# Fitting a minibinder to the loops of a DUF4326 protein

A proline sits at the heart of this binding site, offering a nonpolar ring to pack against and a backbone carbonyl to accept a hydrogen bond. It belongs to a DUF4326 domain-containing protein from Actinomycetes, and the sequence shown may be just one domain of it. The binder is a 94-residue minibinder.

Target: MPERIQRKRTAGWRKPEGAIYVGRPTKWGSPFVVGALADRRYMGLVEQIVIEDRAHSVRLYRDWLANPATCFMTGFYAIHPRLLDLSELAGHDLACWCPLDQPCHADVLLEIANA

Starting design: RLDLSLVRLIIDGMTREEIEEILEDNPDHVVARFPVELDGVEREAAIMETGLFINFIIIDGDSATVYSMRNIGDPNLVELAAEELSEGRIDELR

Predicted structure:
Amino acid sequence: MPERIQRKRTAGWRKPEGAIYVGRPTKWGSPFVVGALADRRYMGLVEQIVIEDRAHSVRLYRDWLANPATCFMTGFYAIHPRLLDLSELAGHDLACWCPLDQPCHADVLLEIANA
Amino acid sequence: RLDLSLVRLIIDGMTREEIEEILEDNPDHVVARFPVELDGVEREAAIMETGLFINFIIIDGDSATVYSMRNIGDPNLVELAAEELSEGRIDELR
Repeated sequence: MPERIQRKRTAGWRKPEGAIYVGRPTKWGSPFVVGALADRRYMGLVEQIVIEDRAHSVRLYRDWLANPATCFMTGFYAIHPRLLDLSELAGHDLACWCPLDQPCHADVLLEIANA
Repeated sequence: RLDLSLVRLIIDGMTREEIEEILEDNPDHVVARFPVELDGVEREAAIMETGLFINFIIIDGDSATVYSMRNIGDPNLVELAAEELSEGRIDELR
């Protein structure tokens, strides 16, 4: 069963063979940074919200992947999460910096990719 | 032309080994690598383009710093970012 791996900065640490790093700056990295503003489309309105903590960021990431409601907004063209092919992650352990006892967007990726 | 106020520092102090591994593992997303001069010191730069973000990576000795902005779909955005980095304007980002 694929697992989340915490990437470490200790000397000599290496990502296990076959694991995929899913943090920034890869395409898998979450756009929902704690402390930043997010634009969310809801019922035809765009609302700015503050991303309050890691759990909030992860919930936004999950919602975004499941229901990518964002489309063109006032003269902008946004790259849609449909460009992510989560089947690429199926069967792979996923590495990220997040402590294993805290919420991480990689948990969402594991769940969806291996469902 | 590039509005540097839209760029955010997202990673400070990643090791060179870490970032080189990421670049090697994601070759299809690395759109440019070139030298830059910052504060009179030549450093290495890379630009990674993902569907949602353009990432500007500065490698300084054994450490790397990553800046990011949303990819707003401008077809010239990567070229503009490369020009800003080549001109040494990265210091304005933080």

All structures and effects on binding described here come from computation, not from laboratory measurement.

The proline is target P25. At the start, binder I19, I22, M48 and V66 gather around it, and binder N55 hydrogen-bonds to its backbone. The binder's first strand lies against target R24, while its first helix covers target W97 and forms salt bridges with target R7 and K15. Below, target residues are labelled as such, and all others belong to the binder. Each variant is built on the best design so far and compared with it.

## Around target R24 and P25

We begin with I11E+I22W. I11, in the first strand, rests against target R24, and I22, in the first helix, against target Y21 and P25. Think of the pair as a predicted downgrade to binding. The variant has no reliable placement on the target. Glutamate could in principle pair with arginine, but tryptophan may be too bulky for the space isoleucine fills.

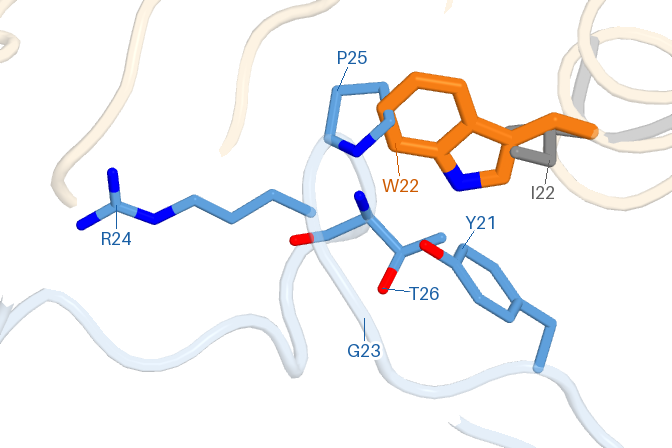
I22W, overlaid on the earlier pose near target Y21 and P25, with the old side chain gray, the new one orange and target residues blue. Only one of the repeated predictions is pictured each time, with dashes for its possible hydrogen bonds; the description keeps to bonds found in a majority of the models.

I10V+F53Y alters I10, which also leans on target R24, and F53, which meets target P31 from the fourth strand. Owing to these substitutions, the complex is predicted to weaken. Its arrangement becomes uncertain. Valine removes a carbon from one packing contact and tyrosine adds a polar hydroxyl to another, so either could be responsible.

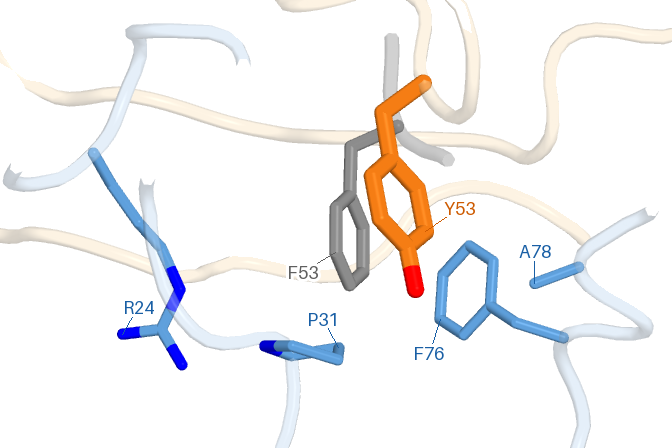
F53Y beside target R24, P31, F76 and A78.

I10V+T50D combines the same shortening beside target R24 with a change at T50, which touches target T26 and K27 from the third strand. This variant is expected to bind the target worse. No dependable pose emerges to show a salt bridge with the lysine. Aspartate may lose threonine's packing while being costly to strip of water.

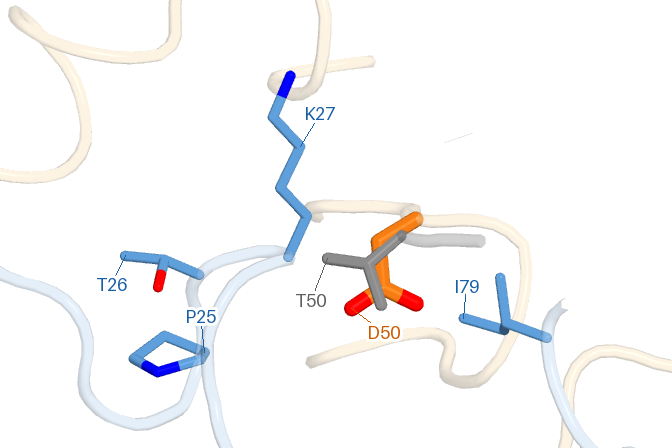
T50D among target P25, T26, K27 and I79.

L6E+H29N changes two loop residues. L6 has no consistent partner, and H29 only grazes target K27. The modelled complex is likely no different in strength from that of the best design so far. That would fit peripheral positions, although the variant's pose is uncertain. The starting design stays in place.

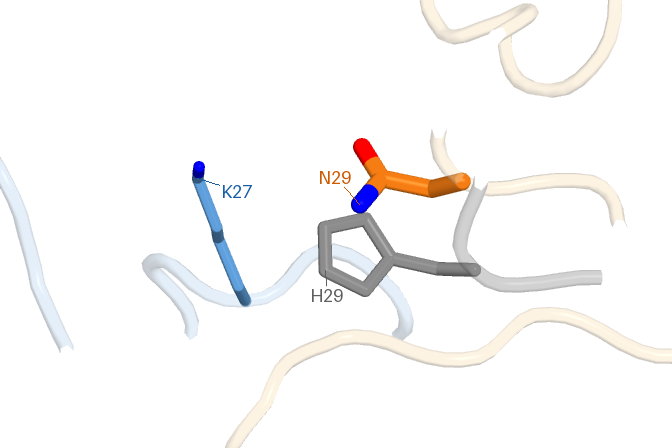
H29N next to target K27.

## The binder's sheet and its connecting loops

In L52N+R70P, the loop residue L52 starts out against target P31 and W64, while R70, in the fifth strand, has no lasting contact. Think of this pair as a predicted upgrade to binding, and both substitutions are carried forward. N52 now meets target I79, P70 lies against target F76 and Y77, and F53 also reaches target F76. Proline rings pack well on aromatic faces, and removing an arginine may help near a positively charged site, but neither substitution can be credited alone.

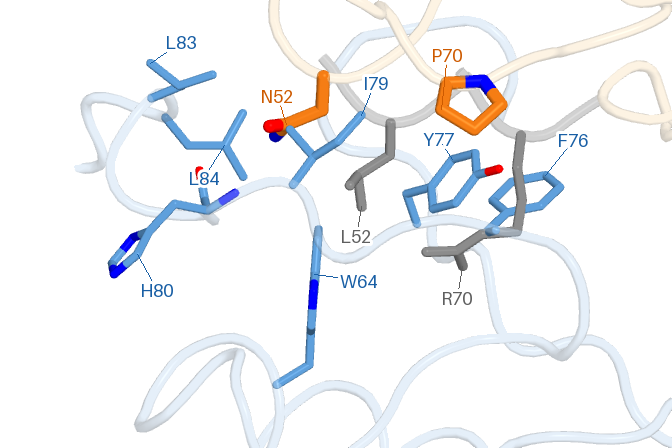
L52N+R70P with target residues including W64, F76, Y77 and I79.

N26G+V66S replaces N26, a loop residue brushing target T26, and V66, which reaches target P25 from the fifth strand. Owing to these changes, the computed complex weakens greatly, and its geometry is unresolved. Serine may spoil the nonpolar cover over the proline, while glycine may loosen the loop after the first helix.

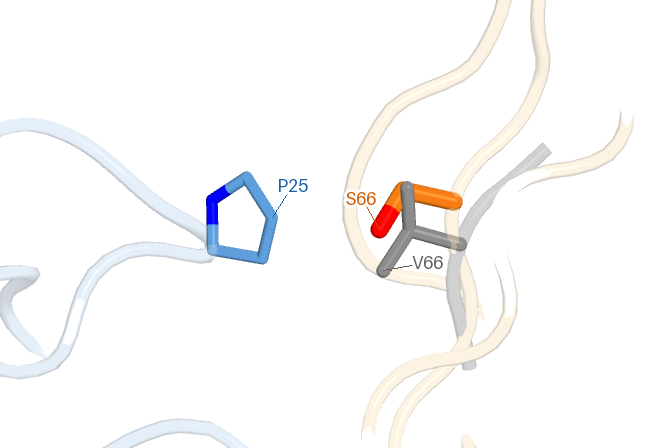
V66S beside target P25.

D28E+G51Q involves two loops. D28 makes no regular contact, and G51 just reaches target L83. The variant probably binds better, according to the prediction, and becomes the best design so far. E28 still has no partner, Q51 skims target K27, R82, L83 and L84, and V66 loses its contact with target P25. These light contacts do not clearly explain the gain.

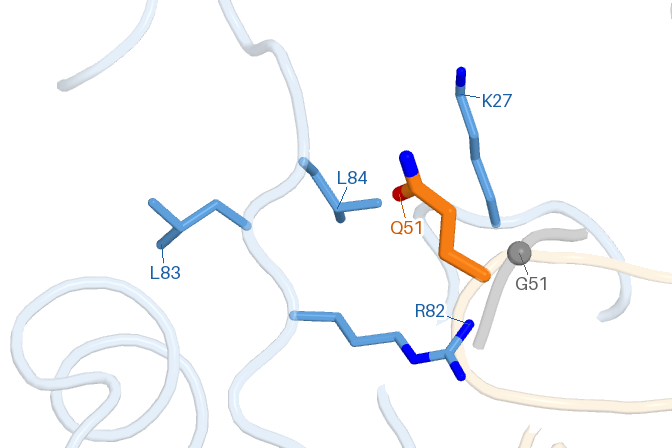
G51Q near target K27, R82, L83 and L84.

N52D+F53Y changes neighbours. At this stage N52 lightly touches target W64, Y77 and H80, and F53 rests on target P31. The predicted complex is likely far looser than with the best design so far, and the binder cannot be placed with confidence. Aspartate trades the amide's hydrogen-bond donor for a charge, which may suit these aromatic surroundings poorly. The tyrosine is also a suspect.

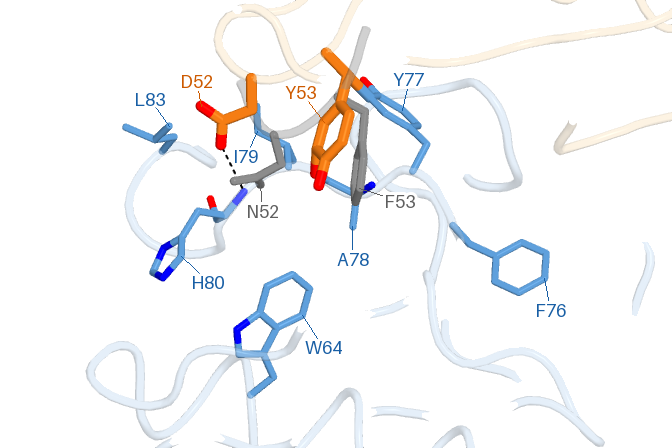
N52D+F53Y with target residues including W64, Y77, I79 and H80.

## The charged and aromatic flanks

D25W+M69L replaces D25, which forms a salt bridge from the first helix to target K15, and M69, a strand residue with no stable contact. Think of this as a large predicted downgrade. No trustworthy pose results. Losing the charge pair to a bulky neutral ring is a plausible cause, though M69L might affect the binder's own packing.

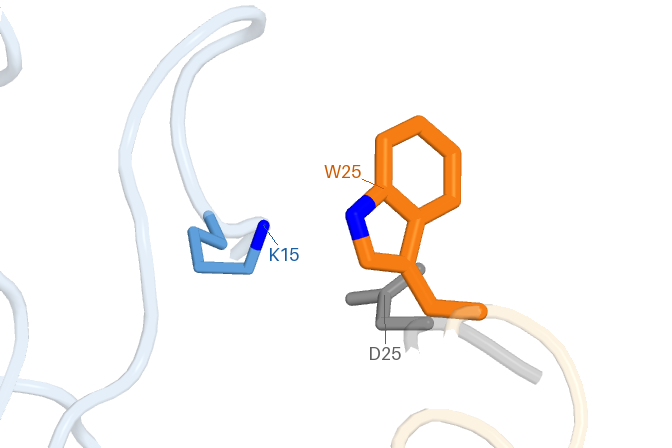
D25W, overlaid on the earlier pose beside target K15.

I11K+P70I alters I11, against target R24, and P70, against target F76 and Y77. Owing to the pair, the complex is expected to weaken sharply. The new contacts cannot be assigned. Lysine may be repelled by the arginine, and branched isoleucine may fit the aromatic surface less well than proline.

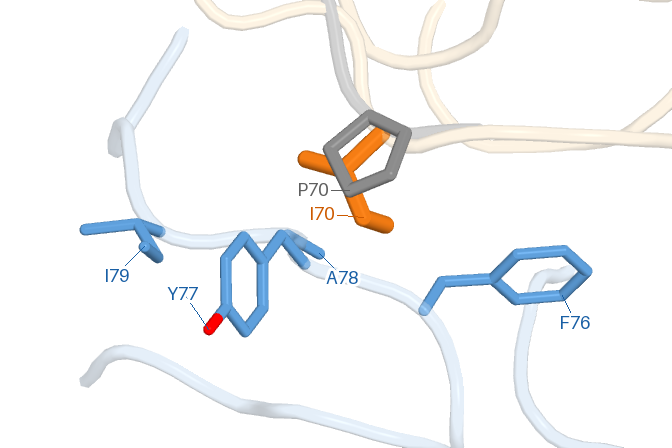
P70I, overlaid on the earlier pose near target F76, Y77, A78 and I79.

I10V+N55Y shortens I10 beside target R24 and replaces N55, the fourth-strand residue that both touches target P25 and hydrogen-bonds to its backbone. The variant is predicted to bind far worse. V10 still contacts target R24, and Y55 lies against target R24 and P25, but the hydrogen bond is gone. This suggests that added bulk cannot stand in for a well-placed amide, although I10V may contribute.

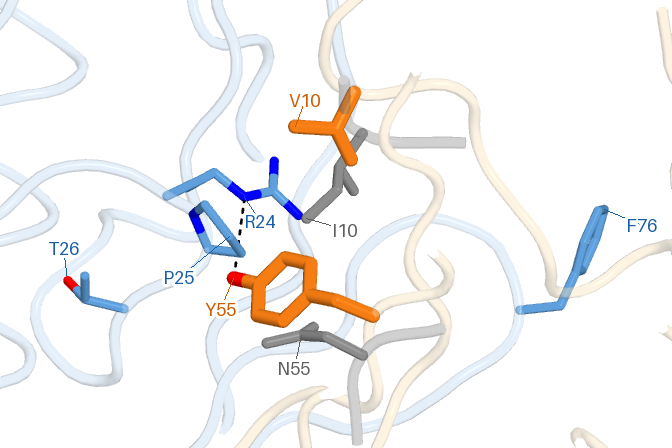
I10V+N55Y with target R24, P25, T26 and F76.

## The loop facing target I79 to L84

Q51M+F53Y changes Q51, in glancing contact with target K27 and R82 to L84, and F53, seated on target P31. The modelled complex is likely much looser than with the best design so far. M51 settles against target L83, but Y53 only brushes target P31, T74 and I79, and E18 loses its packing against target R9. The hydroxyl may unseat the ring: F53Y fares poorly with three different companions, though it is never tested alone.

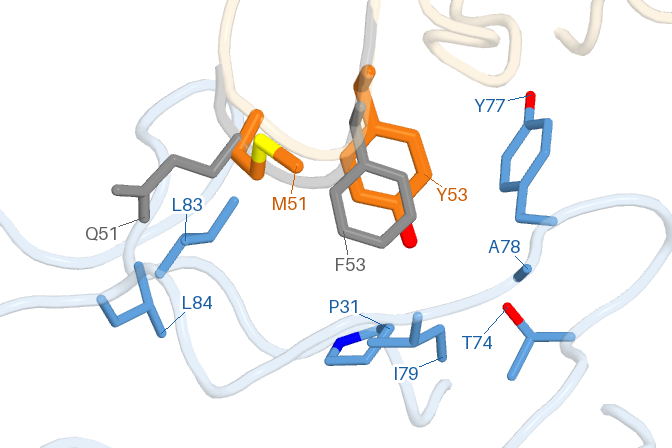
Q51M+F53Y with target residues including P31, T74, I79 and L83.

D25E+Q51P lengthens the acid paired with target K15 and replaces that same lightly touching glutamine. Think of it as a predicted upgrade, and both substitutions are kept. E25 retains the salt bridge, while P51 sits firmly against target K27 and L83. Proline may hold the loop in a useful shape, and glutamate may reach the lysine more comfortably. Their shares cannot be separated.

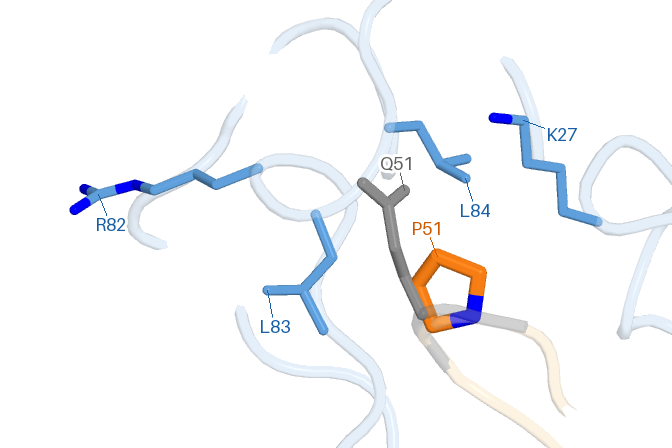
Q51P among target K27, R82, L83 and L84.

G13T+N52Q alters G13, which skims target R9 from the first strand, and N52, which now rests on target I79 and hydrogen-bonds to the backbone of target H80. Owing to these substitutions, the predicted complex weakens. T13 still only skims the arginine, and Q52 moves to target W64 and L84 without the hydrogen bond. I11 loses target R24, although D12 gains a salt bridge to it and I10 gains target P31 and V33. Glutamine may simply be too long for the backbone bond.

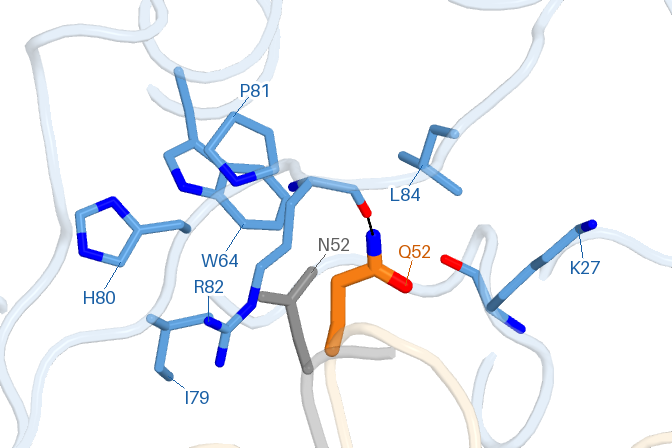
N52Q with target residues including W64, I79, H80 and L84.

## The rim and centre of the interface

L6E+E25D changes L6, which now lies against target Y77, and shortens E25, the partner of target K15. The variant probably binds worse, by prediction. Both contacts survive, so their presence alone does not explain the result. L6E was part of a neutral variant when L6 had no partner, and a charge may cost more beside the tyrosine ring. Alternatively, the shorter acid may make a poorer bridge.

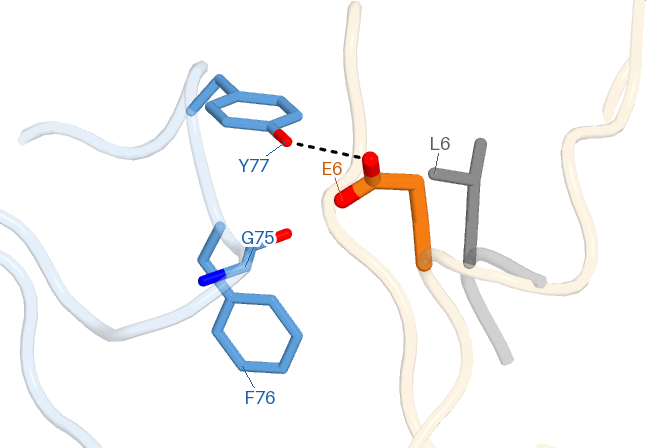
L6E beside target G75, F76 and Y77.

N52F+I57F replaces N52, engaged with target I79 and the target H80 backbone, and I57, a fourth-strand residue with no regular partner. The computed complex is likely far looser than with the best design so far. F52 meets target W64, I79 and L84 but cannot make the side-chain hydrogen bond. F57, M48 and V66 reach target P25, and F53 reaches target F76. Meanwhile I10, I19 and P70 lose target R24, P25 and Y77, respectively. The rings seem to gain their packing by displacing a better fit.

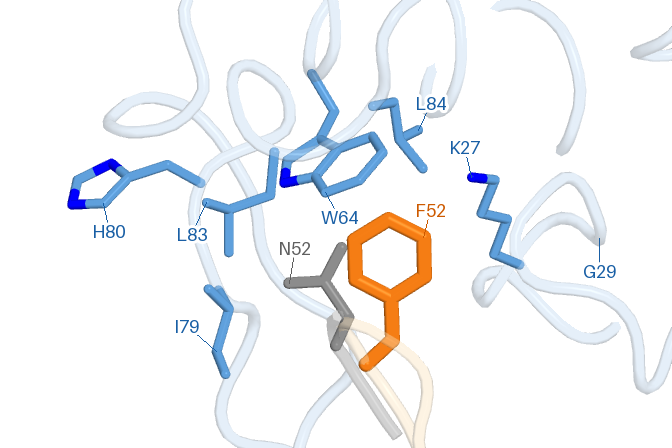
N52F with target residues including W64, I79, H80 and L84.

E18L+N55V exchanges two polar residues for nonpolar ones. E18, in the first helix, lies against target W97 and forms a salt bridge with target R9, while N55 bonds to the target P25 backbone. Think of this as a large predicted downgrade. The binder finds no clear placement, plausibly because neither new side chain can supply the polar interaction it replaces.

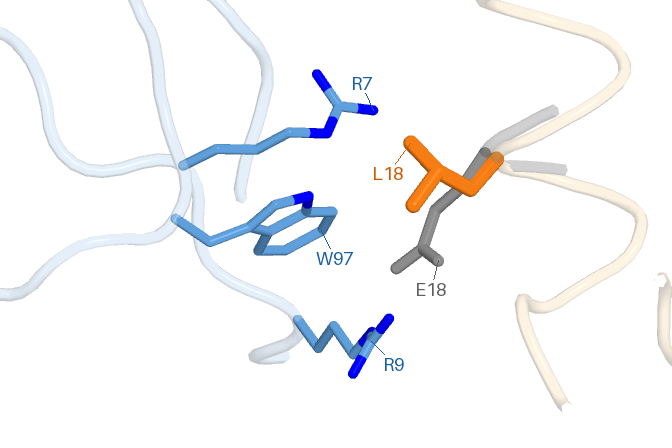
E18L, overlaid on the earlier pose near target R7, R9 and W97.

P51W+I72W changes two loop residues, P51 against target K27 and L83, and I72 against target Y77. Owing to the pair, the modelled complex weakens greatly. W51 contacts target I79 instead, and W72 only grazes that same residue. One or both tryptophans may be too large to preserve the earlier fit.

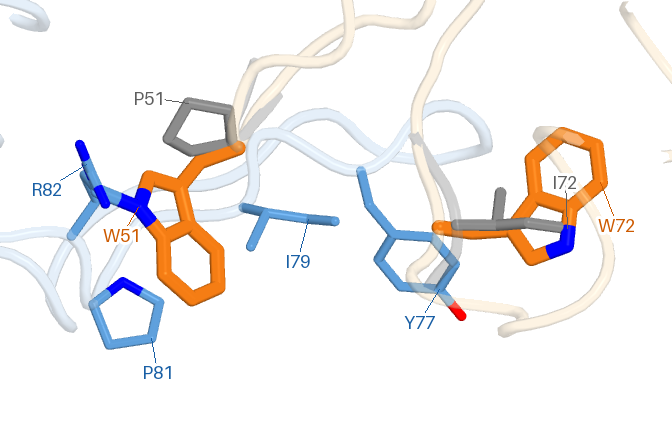
P51W+I72W near target Y77, I79, P81 and R82, with the old binder overlaid on the new pose.

## What this target wants from a binder

The best design overall comes from the D25E+Q51P variant. Relative to the start it carries D25E+D28E+G51P+L52N+R70P, and it is predicted to bind far better, with a confidently modelled interface.

Final design: RLDLSLVRLIIDGMTREEIEEILEENPEHVVARFPVELDGVEREAAIMETPNFINFIIIDGDSATVYSMPNIGDPNLVELAAEELSEGRIDELR

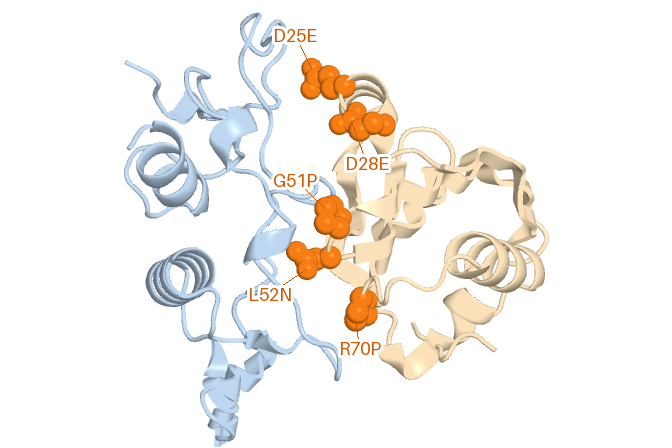
The whole final complex, with the target pale blue, the binder pale orange and side chains that differ from the start shown as orange spheres.

At the centre, the predictions favor medium-sized nonpolar side chains: I19 and I22 around target P25, I10 and I11 along target R24, and F53 against target P31 and I79. They also favor short amides that bond to the target's backbone, with N55 at target P25 and N52 at target H80.

Along the first helix they favor acids, with E18, E21 and E25 paired with target R9, R7 and K15, respectively. At the rim they favor compact packing: T50 and P51 against target K27, P51 also against target L83, and L6, P70 and I72 around target Y77.

Because the substitutions come in pairs, each positional preference is an inference. With that caution, the predictions argue against replacing either asparagine, adding a hydroxyl to F53, removing the helix's negative charges, putting a charge at position 11, or crowding compact contacts with large aromatic rings.